# Mutating a minibinder against a bacterial DUF1285 domain-containing protein

The starting design was a 74-residue minibinder with three helices lying across a bacterial DUF1285 domain-containing protein.

Target: MPQDNVPARVWNYRLDTEGKLWHEGSVFDDPDILKFFMRKMELLPDGRCFALCQGEECYFEAEDTVYVVQSVQILPDRVVLHFQGDYQEDLDPKTLYVGKDNVLYCQVRGGSFAARFNRKPYLELAQLIEYDAEAKRYFLALRGQRFVISGI

Starting binder: MLTDDEIYDRLRDYIEFQKELAAESGETREDRIEEERRFMERSRRRYDRDYNGSGNSFRAVMERKKRRAERRAA

Predicted complex (target, then binder):
């Protein structure tokens, strides 16, 4: 039996570009479970995304990124990113970049993962983004500082 | 908030429930995976419009910020 070589407790999930979690064609929408996965996700050396839950191995494959910003909360001195299941991190503005296909990204989980911005959050964040005509660079203005956005 | 044990129980219950629904409907695993693939394709097209289309796409918003800054510097 092929399953004798693969533990029965191995689960495969997919993350779509909206940040929804899919298992075998069904959307998995429990916010507490989503937050758990966002907190526990680890990047394996082979590039696979992994989380362990009570001995069950969960693997995640993303259409683009595992972390998808759902909304942005702008405060005077920081920006709070809200992810799936309302997992939260402060934006590190030094990590903002524009990747291929003009998608806005940042780094999360201490730099281990890229996060992509959906339409709503990038429009919200754009309130802080300006263009420096002399330097010919876009930047995020926060805390009286300018944080250059790379890749554009 | 929830312990790892509570999460585990919810995950197992949800997966078993989904298996029961699929068995009752006669829908195959292959059918579900194909629908997921179609959804992913639609989502990719929507995001392309959001970033590269006209109006309030990311590209359009950033271009307007650039043009405004260039006029102020002129």
């Amino acid at each position: 039996m092929p399953q004798d070589n693969v533990p029965a407790r191995v689960w495969n999930y997919r993350l779509d570009t909206e940040g929804k979690l899919w298992h075998e064609g069904s959307v998995f929408d429990d916010p507490d479970i989503l937050k758990f996965f966002m907190r526990k996700m680890e990047l394996l050396p082979d590039g696979r995304c992994f989380a362990l839950c009570q001995g069950e191995e969960c693997y995640f494959e993303a259409e683009d990124t595992v972390y998808v910003v759902q909304s942005v909360q702008i405060l005077p001195d920081r920006v709070v990113l809200h992810f799936q299941g309302d997992y939260q991190e402060d934006l590190d503005p030094k990590t903002l970049y524009v990747g291929k296909d003009n998608v806005l990204y940042c780094q999360v989980r201490g730099g281990s993962f890229a996060a992509r911005f959906n339409r709503k959050p990038y429009l919200e964040l754009a309130q802080l983004i300006e263009y420096d005509a002399e330097a010919k660079r876009y930047f995020l203005a926060l805390r009286g500082q300018r944080f250059v956005i790379s890749g554009i | 908030m929830l312990t790892d044990d509570e999460i585990y129980d919810r995950l197992r219950d949800y997966i078993e429930f989904q298996k029961e629904l699929a068995a009752e409907s006669g829908e195959t695993r292959e059918d579900r995976i194909e629908e997921e693939r179609r959804f992913m394709e639609r989502s990719r097209r929507r995001y392309d419009r959001d970033y590269n289309g006209s109006g309030n796409s990311f590209r359009a918003v950033m271009e307007r910020k650039k043009r405004r800054a260039e006029r102020r510097a002129a």

Helix 1 covered target F28, I33, F36 and F37. Helix 2 ran past target W22 and D16 toward L104, and helix 3 lay against target Y122, I129 and Y131. All structures and binding effects here were computed, not measured.

## 1. R10K+F39W

Binder R10 formed salt bridges with target D30 and D32, while binder F39 rested on target D16, K20 and W22. Introducing R10K+F39W raised the predicted affinity, and both mutations were carried forward.

K10 preserved the salt bridges. W39 kept its packing and added a hydrogen bond to target D16. That bond, which phenylalanine cannot make, may have helped, though neither mutation was tested alone.

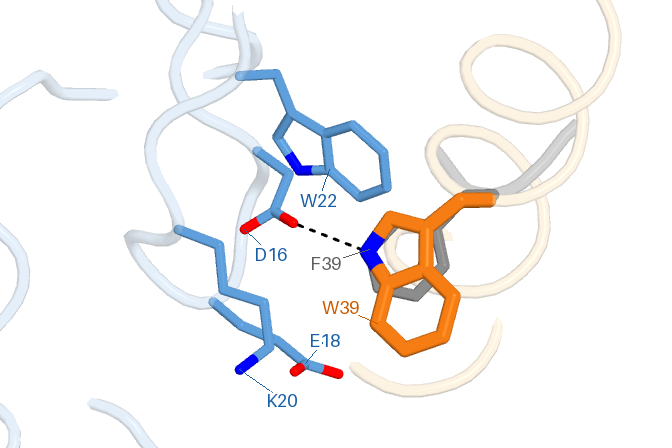
F39W beside target D16, K20 and W22, with the old side chain gray, the new one orange and target residues blue. Only one of the repeated predictions is pictured each time, with dashes for its possible hydrogen bonds; a bond that most other predictions lack is treated as absent in the text.

## 2. I7G+L11I

Binder I7 touched target D32 and F36, and binder L11 touched target F28, I33 and F37. The modelled variant seemed a weaker binder than the best design so far and was dropped.

G7 only grazed target F36, while I11 traded target F28 for F36. Glycine probably cost both packing and helix stability.

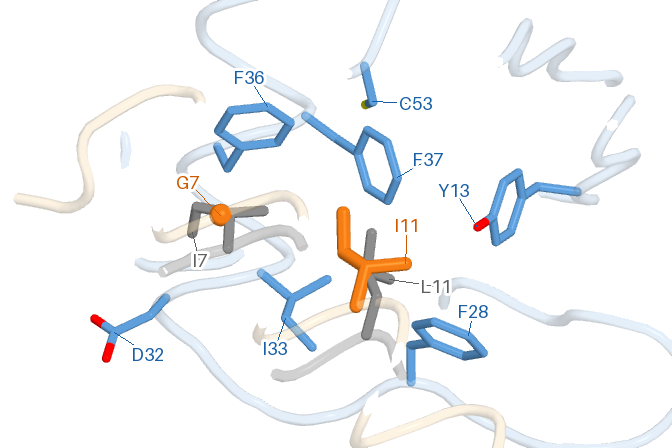
I7G+L11I near target F28, I33, F36 and F37.

## 3. N56D+F58Q

Binder N56 hardly touched the target, whereas binder F58 sat against target V98, L104 and Y122. With N56D+F58Q, the binder was predicted to bind far less avidly, and the pair was discarded.

D56 gained a salt bridge to target R119, but Q58 retained only Y122. Putting a polar amide into this hydrophobic patch was the likelier problem.

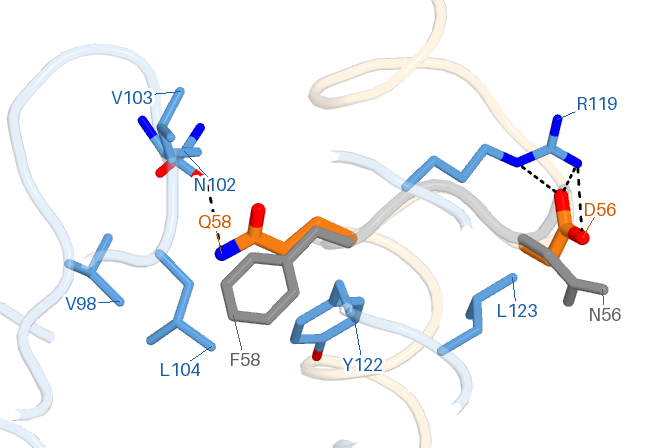
N56D+F58Q among target V98, L104, R119 and Y122.

## 4. Y14F+R29N+N52G

Binder Y14 hydrogen-bonded to the backbone of target V27, and binder R29 brushed target E24. Binder N52 hydrogen-bonded to target N102 and the D101 backbone. Following these mutations, the binder was expected to bind less tightly, so none was kept.

F14 still packed on the target but lacked the hydrogen bond, and N29 and G52 made no steady contact. The lost polar links may explain the drop, although the blame could not be apportioned.

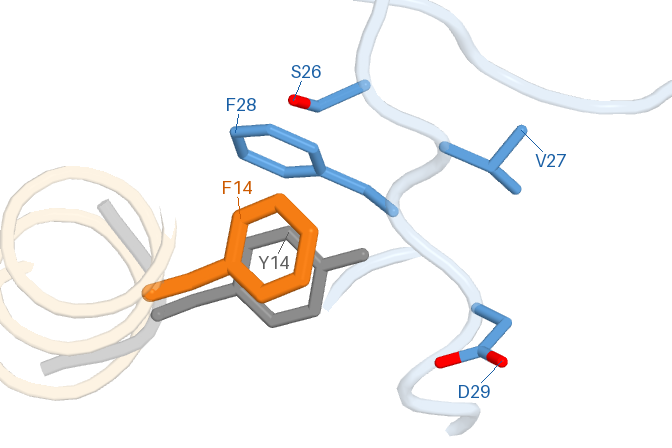
Y14F beside target S26, V27 and F28.

## 5. L2Q

Binder L2, ahead of helix 1, leaned on target D32. In the presence of L2Q, computed binding appeared essentially unaffected, and leucine stayed.

Q2 only skimmed D32, while binder D4 gained salt bridges to target R39 and K40. The leucine contact was probably dispensable.

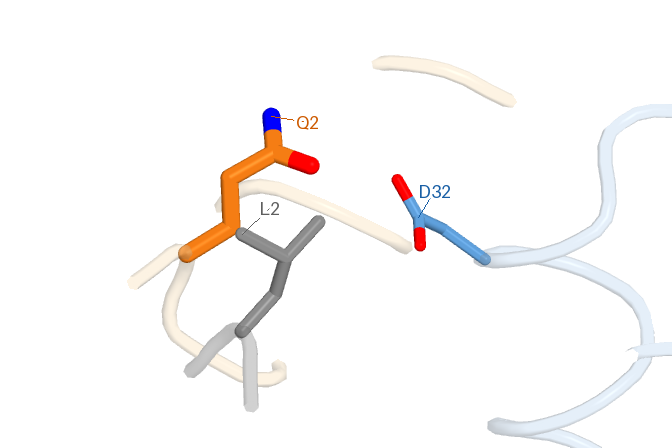
L2Q next to target D32.

## 6. D50Q+N52R

Binder D50 lay against target R119, and binder N52 bonded to target D101 and N102. Introducing D50Q+N52R lowered the predicted affinity, and neither was retained.

Q50 added a hydrogen bond to the target R119 backbone. R52 exchanged its hydrogen bonds for a salt bridge with target D101, and binder Y51 lost target L104. As in variant 4, the short amide of N52 may have been missed.

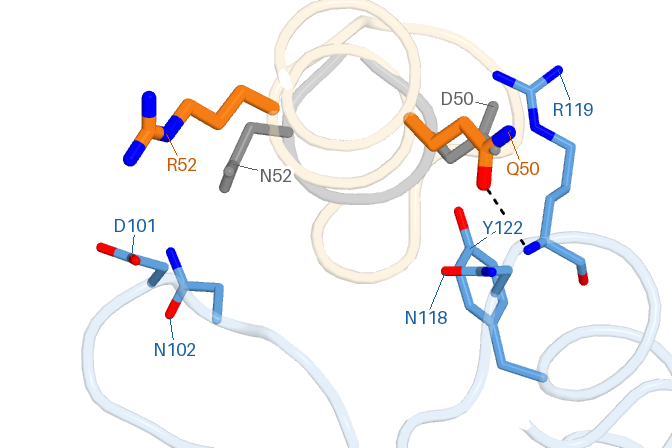
D50Q+N52R near target D101, N102 and R119.

## 7. Y8R+W39F+K66E

Binder Y8 packed on target C53, Q54 and E56, hydrogen-bonding to the last. Binder W39 contacted target D16, K20 and W22, and binder K66 lay on target Y131 and Y138. The modelled variant seemed a much weaker binder and was set aside.

R8 lost C53 and the hydrogen bond, and F39 kept only W22. E66 still touched Y131 and hydrogen-bonded to Y138. Reduced aromatic packing at positions 8 and 39 was a plausible cause.

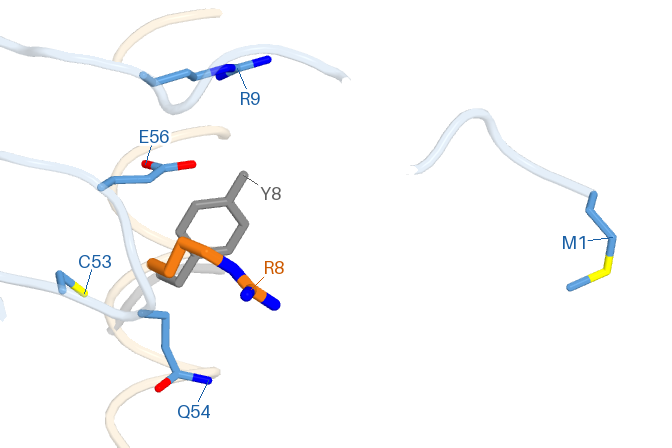
Y8R beside target C53, Q54 and E56.

## 8. I7D+Y8R+R46I

Binder I7 touched target D32 and F36, binder Y8 bonded to target E56, and binder R46 paired with target E18. With all three replaced, the binder was predicted to bind far less avidly, so none was adopted.

R8 again formed no salt bridge with target E56, and I46 gave up the one with E18. D7 touched only target F36, and its charge probably suited neither that ring nor the nearby acidic D32.

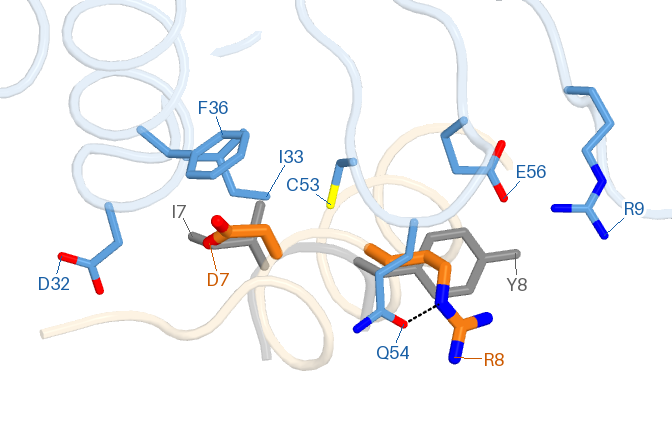
I7D+Y8R near target D32, F36, Q54 and E56.

## 9. Y8F+R12K+Y47S

Binder Y8 hydrogen-bonded to target E56, and binder R12 had no steady partner. Binder Y47 packed on target T17, V103 and R116, hydrogen-bonding to R116. Following these mutations, the binder was expected to bind more tightly, and it became the best design so far.

F8 packed on target Q54 and E56 without the hydrogen bond, and K12 made no steady contact. S47 kept the R116 bond, while binder S43 gained contacts with target D16 and T17. The smaller residue at 47 perhaps let helix 2 settle closer.

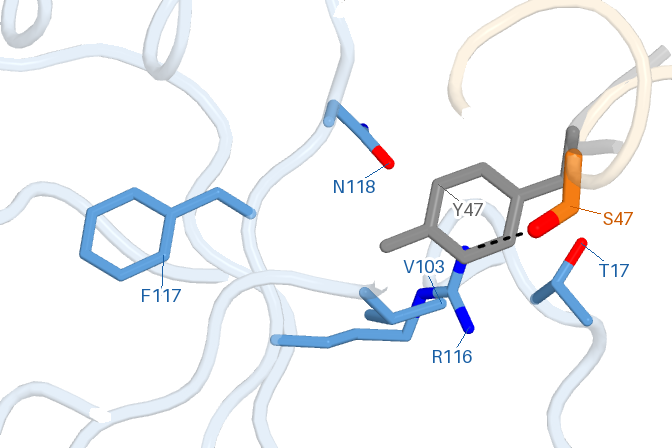
Y47S near target T17, V103 and R116.

## 10. S47A+K66L

Binder S47 hydrogen-bonded to target R116, and binder K66 rested on target Y131 and Y138. In the presence of S47A+K66L, computed binding appeared diminished, so both were rejected.

A47 could not make the hydrogen bond, L66 lost steady contact, and binder S43 shifted from target T17 toward E18. Either the missing hydroxyl or the lost reach of lysine could have been responsible.

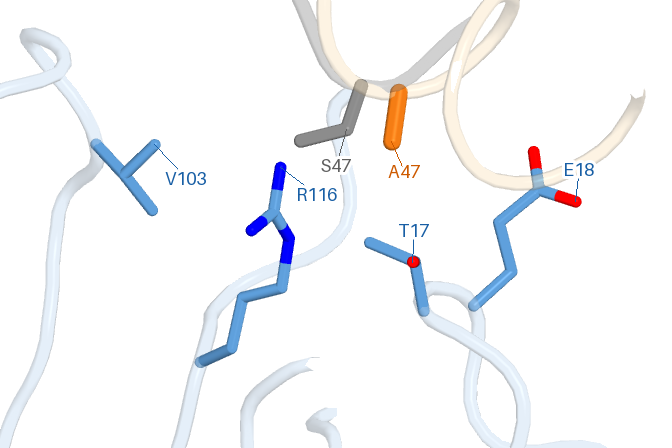
S47A beside target T17 and R116.

## 11. I7L+Y14E

Binder I7 now touched target D32, I33, F36 and C53. Binder Y14 packed on target F28 and bonded to the V27 backbone. Introducing I7L+Y14E raised the predicted affinity, and both were carried forward.

L7 kept all its partners but C53, E14 kept only F28, and binder F8 gained target W11 and C58. Helix 1 may have seated better, though the contacts offered no clear explanation. The Y14 hydrogen bond, also lost in variant 4, was apparently not essential.

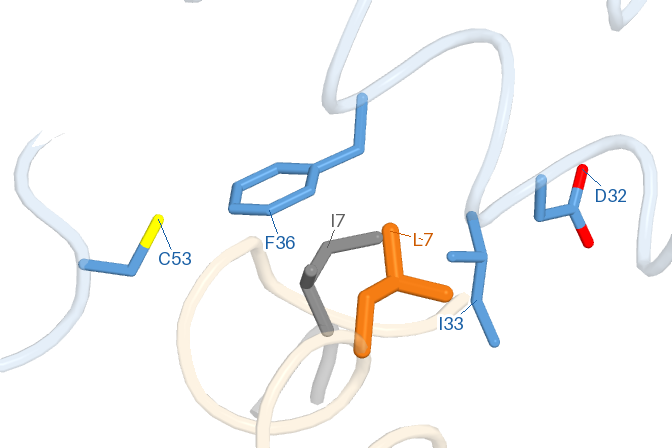
I7L among target D32, I33, F36 and C53.

## 12. L11M+Y51E

Binder L11 touched target Y13, F28, I33 and F37. Binder Y51 packed on target N102, V103, L104 and Y122 and hydrogen-bonded to the F117 backbone. The modelled variant seemed a far weaker binder and was abandoned.

M11 kept the same partners, whereas E51 held only V103 and Y122. This pointed toward position 51, where a carboxylate would poorly replace a ring in largely hydrophobic surroundings.

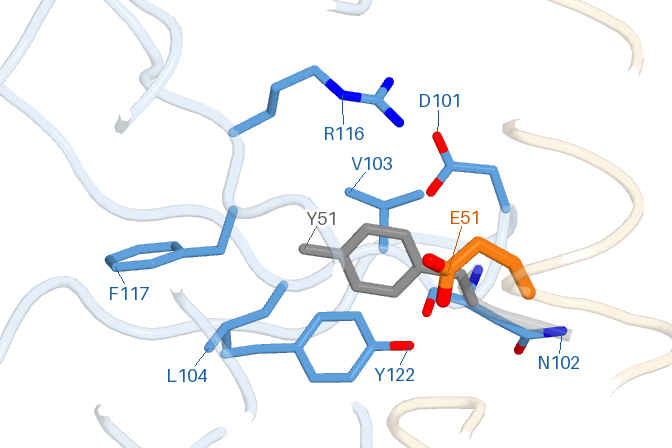
Y51E among target N102, V103, L104, F117 and Y122.

## 13. L11A

Binder L11 still sat against target Y13, F28, I33 and F37. With L11A alone, the binder was predicted to bind more avidly, and alanine was kept.

A11 lost only Y13, while binder F8 gained target F36 and F37. A small, helix-friendly side chain probably made room for the neighboring ring, something the bulkier isoleucine and methionine would not have offered.

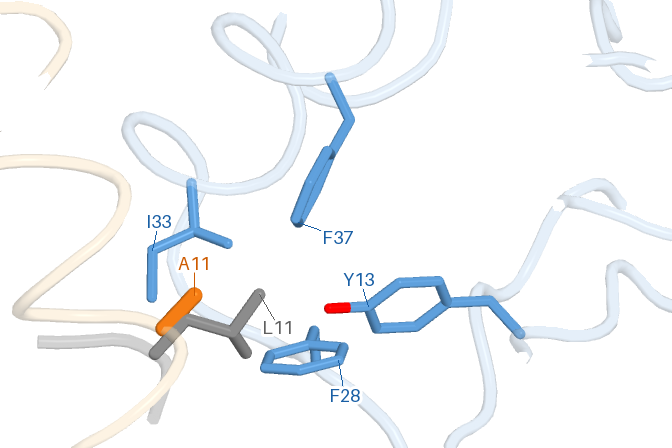
L11A facing target Y13, F28, I33 and F37.

## 14. D4S+S43T+R44K

Binder D4 formed salt bridges with target R39 and K40, as binder R44 did with target E63. Binder S43 packed on target D16 and hydrogen-bonded to T17. Following these mutations, the binder was expected to bind less tightly, and all three were dropped.

S4 and K44 lost the salt bridges, while T43 still bonded to T17 but touched target E18 instead of D16. Weaker charge pairing was one likely contributor.

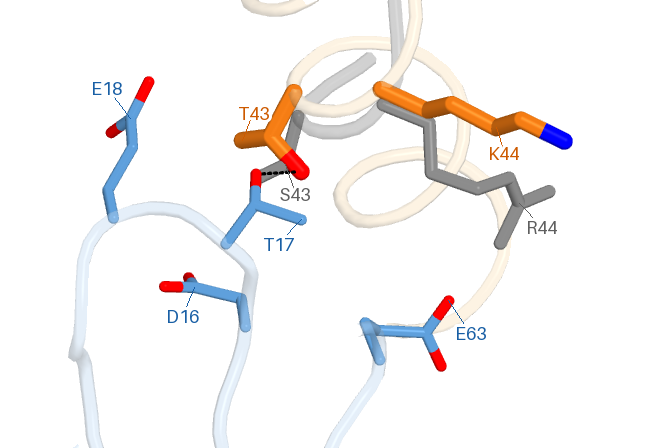
S43T+R44K near target D16, T17, E18 and E63.

## 15. S43E+A73G

Binder S43 hydrogen-bonded to target T17, and binder A73 only brushed target A133. In the presence of S43E+A73G, computed binding appeared reduced, and neither was kept.

E43 lost the T17 bonds and brought its negative charge close to target E18. That probably mattered more than G73 losing a marginal contact.

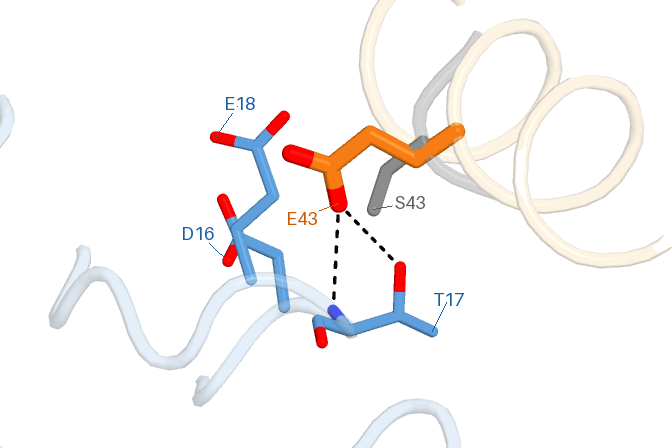
S43E beside target D16, T17 and E18.

## 16. N56W+K65F

Binder N56 skimmed target R119, Y122 and L123. Binder K65 packed on target A126 and I129 and hydrogen-bonded to their backbones. Introducing N56W+K65F left the predicted affinity about the same, so the best design so far stood.

W56 remained peripheral, and F65 kept the packing without the hydrogen bonds. The extra aromatic surface apparently found little new to cover.

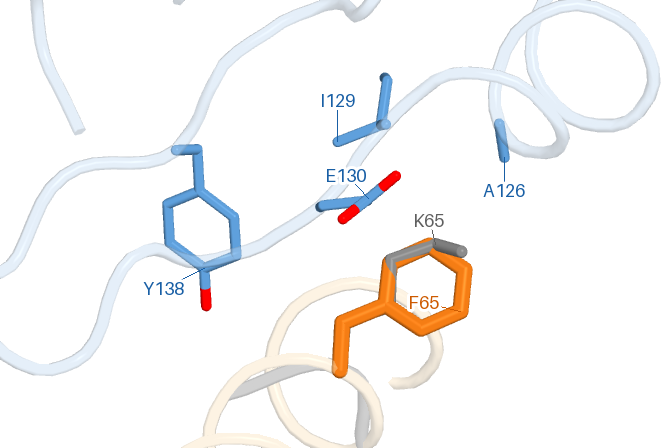
K65F against target A126 and I129.

## What the predictions favored for this target

The overall best was variant 13, carrying I7L+Y8F+R10K+L11A+R12K+Y14E+F39W+Y47S. Its modelled interface was confident, and it was predicted to bind far better than the starting design.

Final binder: MLTDDELFDKAKDEIEFQKELAAESGETREDRIEEERRWMERSRRRSDRDYNGSGNSFRAVMERKKRRAERRAA

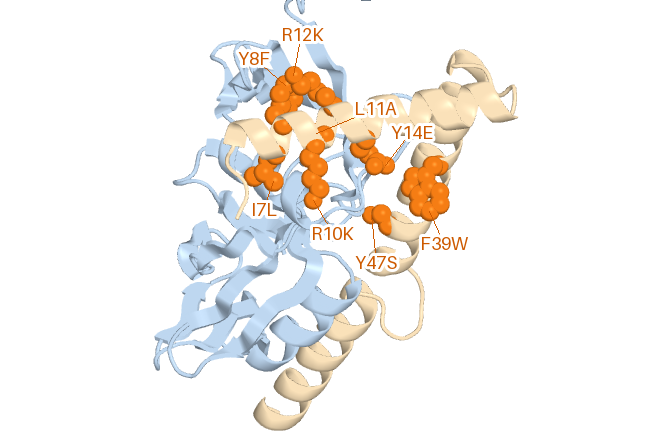
The final complex, with the target pale blue, the binder pale orange and side chains that differ from the start as orange spheres.

On helix 1, the predictions favored leucine at 7, phenylalanine at 8 and alanine at 11 against the hydrophobic patch around target I33, F36 and F37. Only the alanine's benefit was isolated, so the other preferences were inferences from combined mutations or modelled contacts.

Further along, they favored binder W39 over target D16 and W22, small serines at 43 and 47 bonding to target T17 and R116, and N52 bonding to target D101 and N102. Binder Y51 and F58 supplied aromatic packing against target L104 and Y122, and binder K66 reached target Y131 and Y138. Salt bridges from binder D4, K10, R44 and R46 completed the interface, while positions 2, 56 and 65 seemed tolerant.

The predictions argued against glycine or aspartate at 7, arginine at 8, an acid at 43 beside target E18, and polar replacements for the rings at 51 and 58, even when new salt bridges formed elsewhere.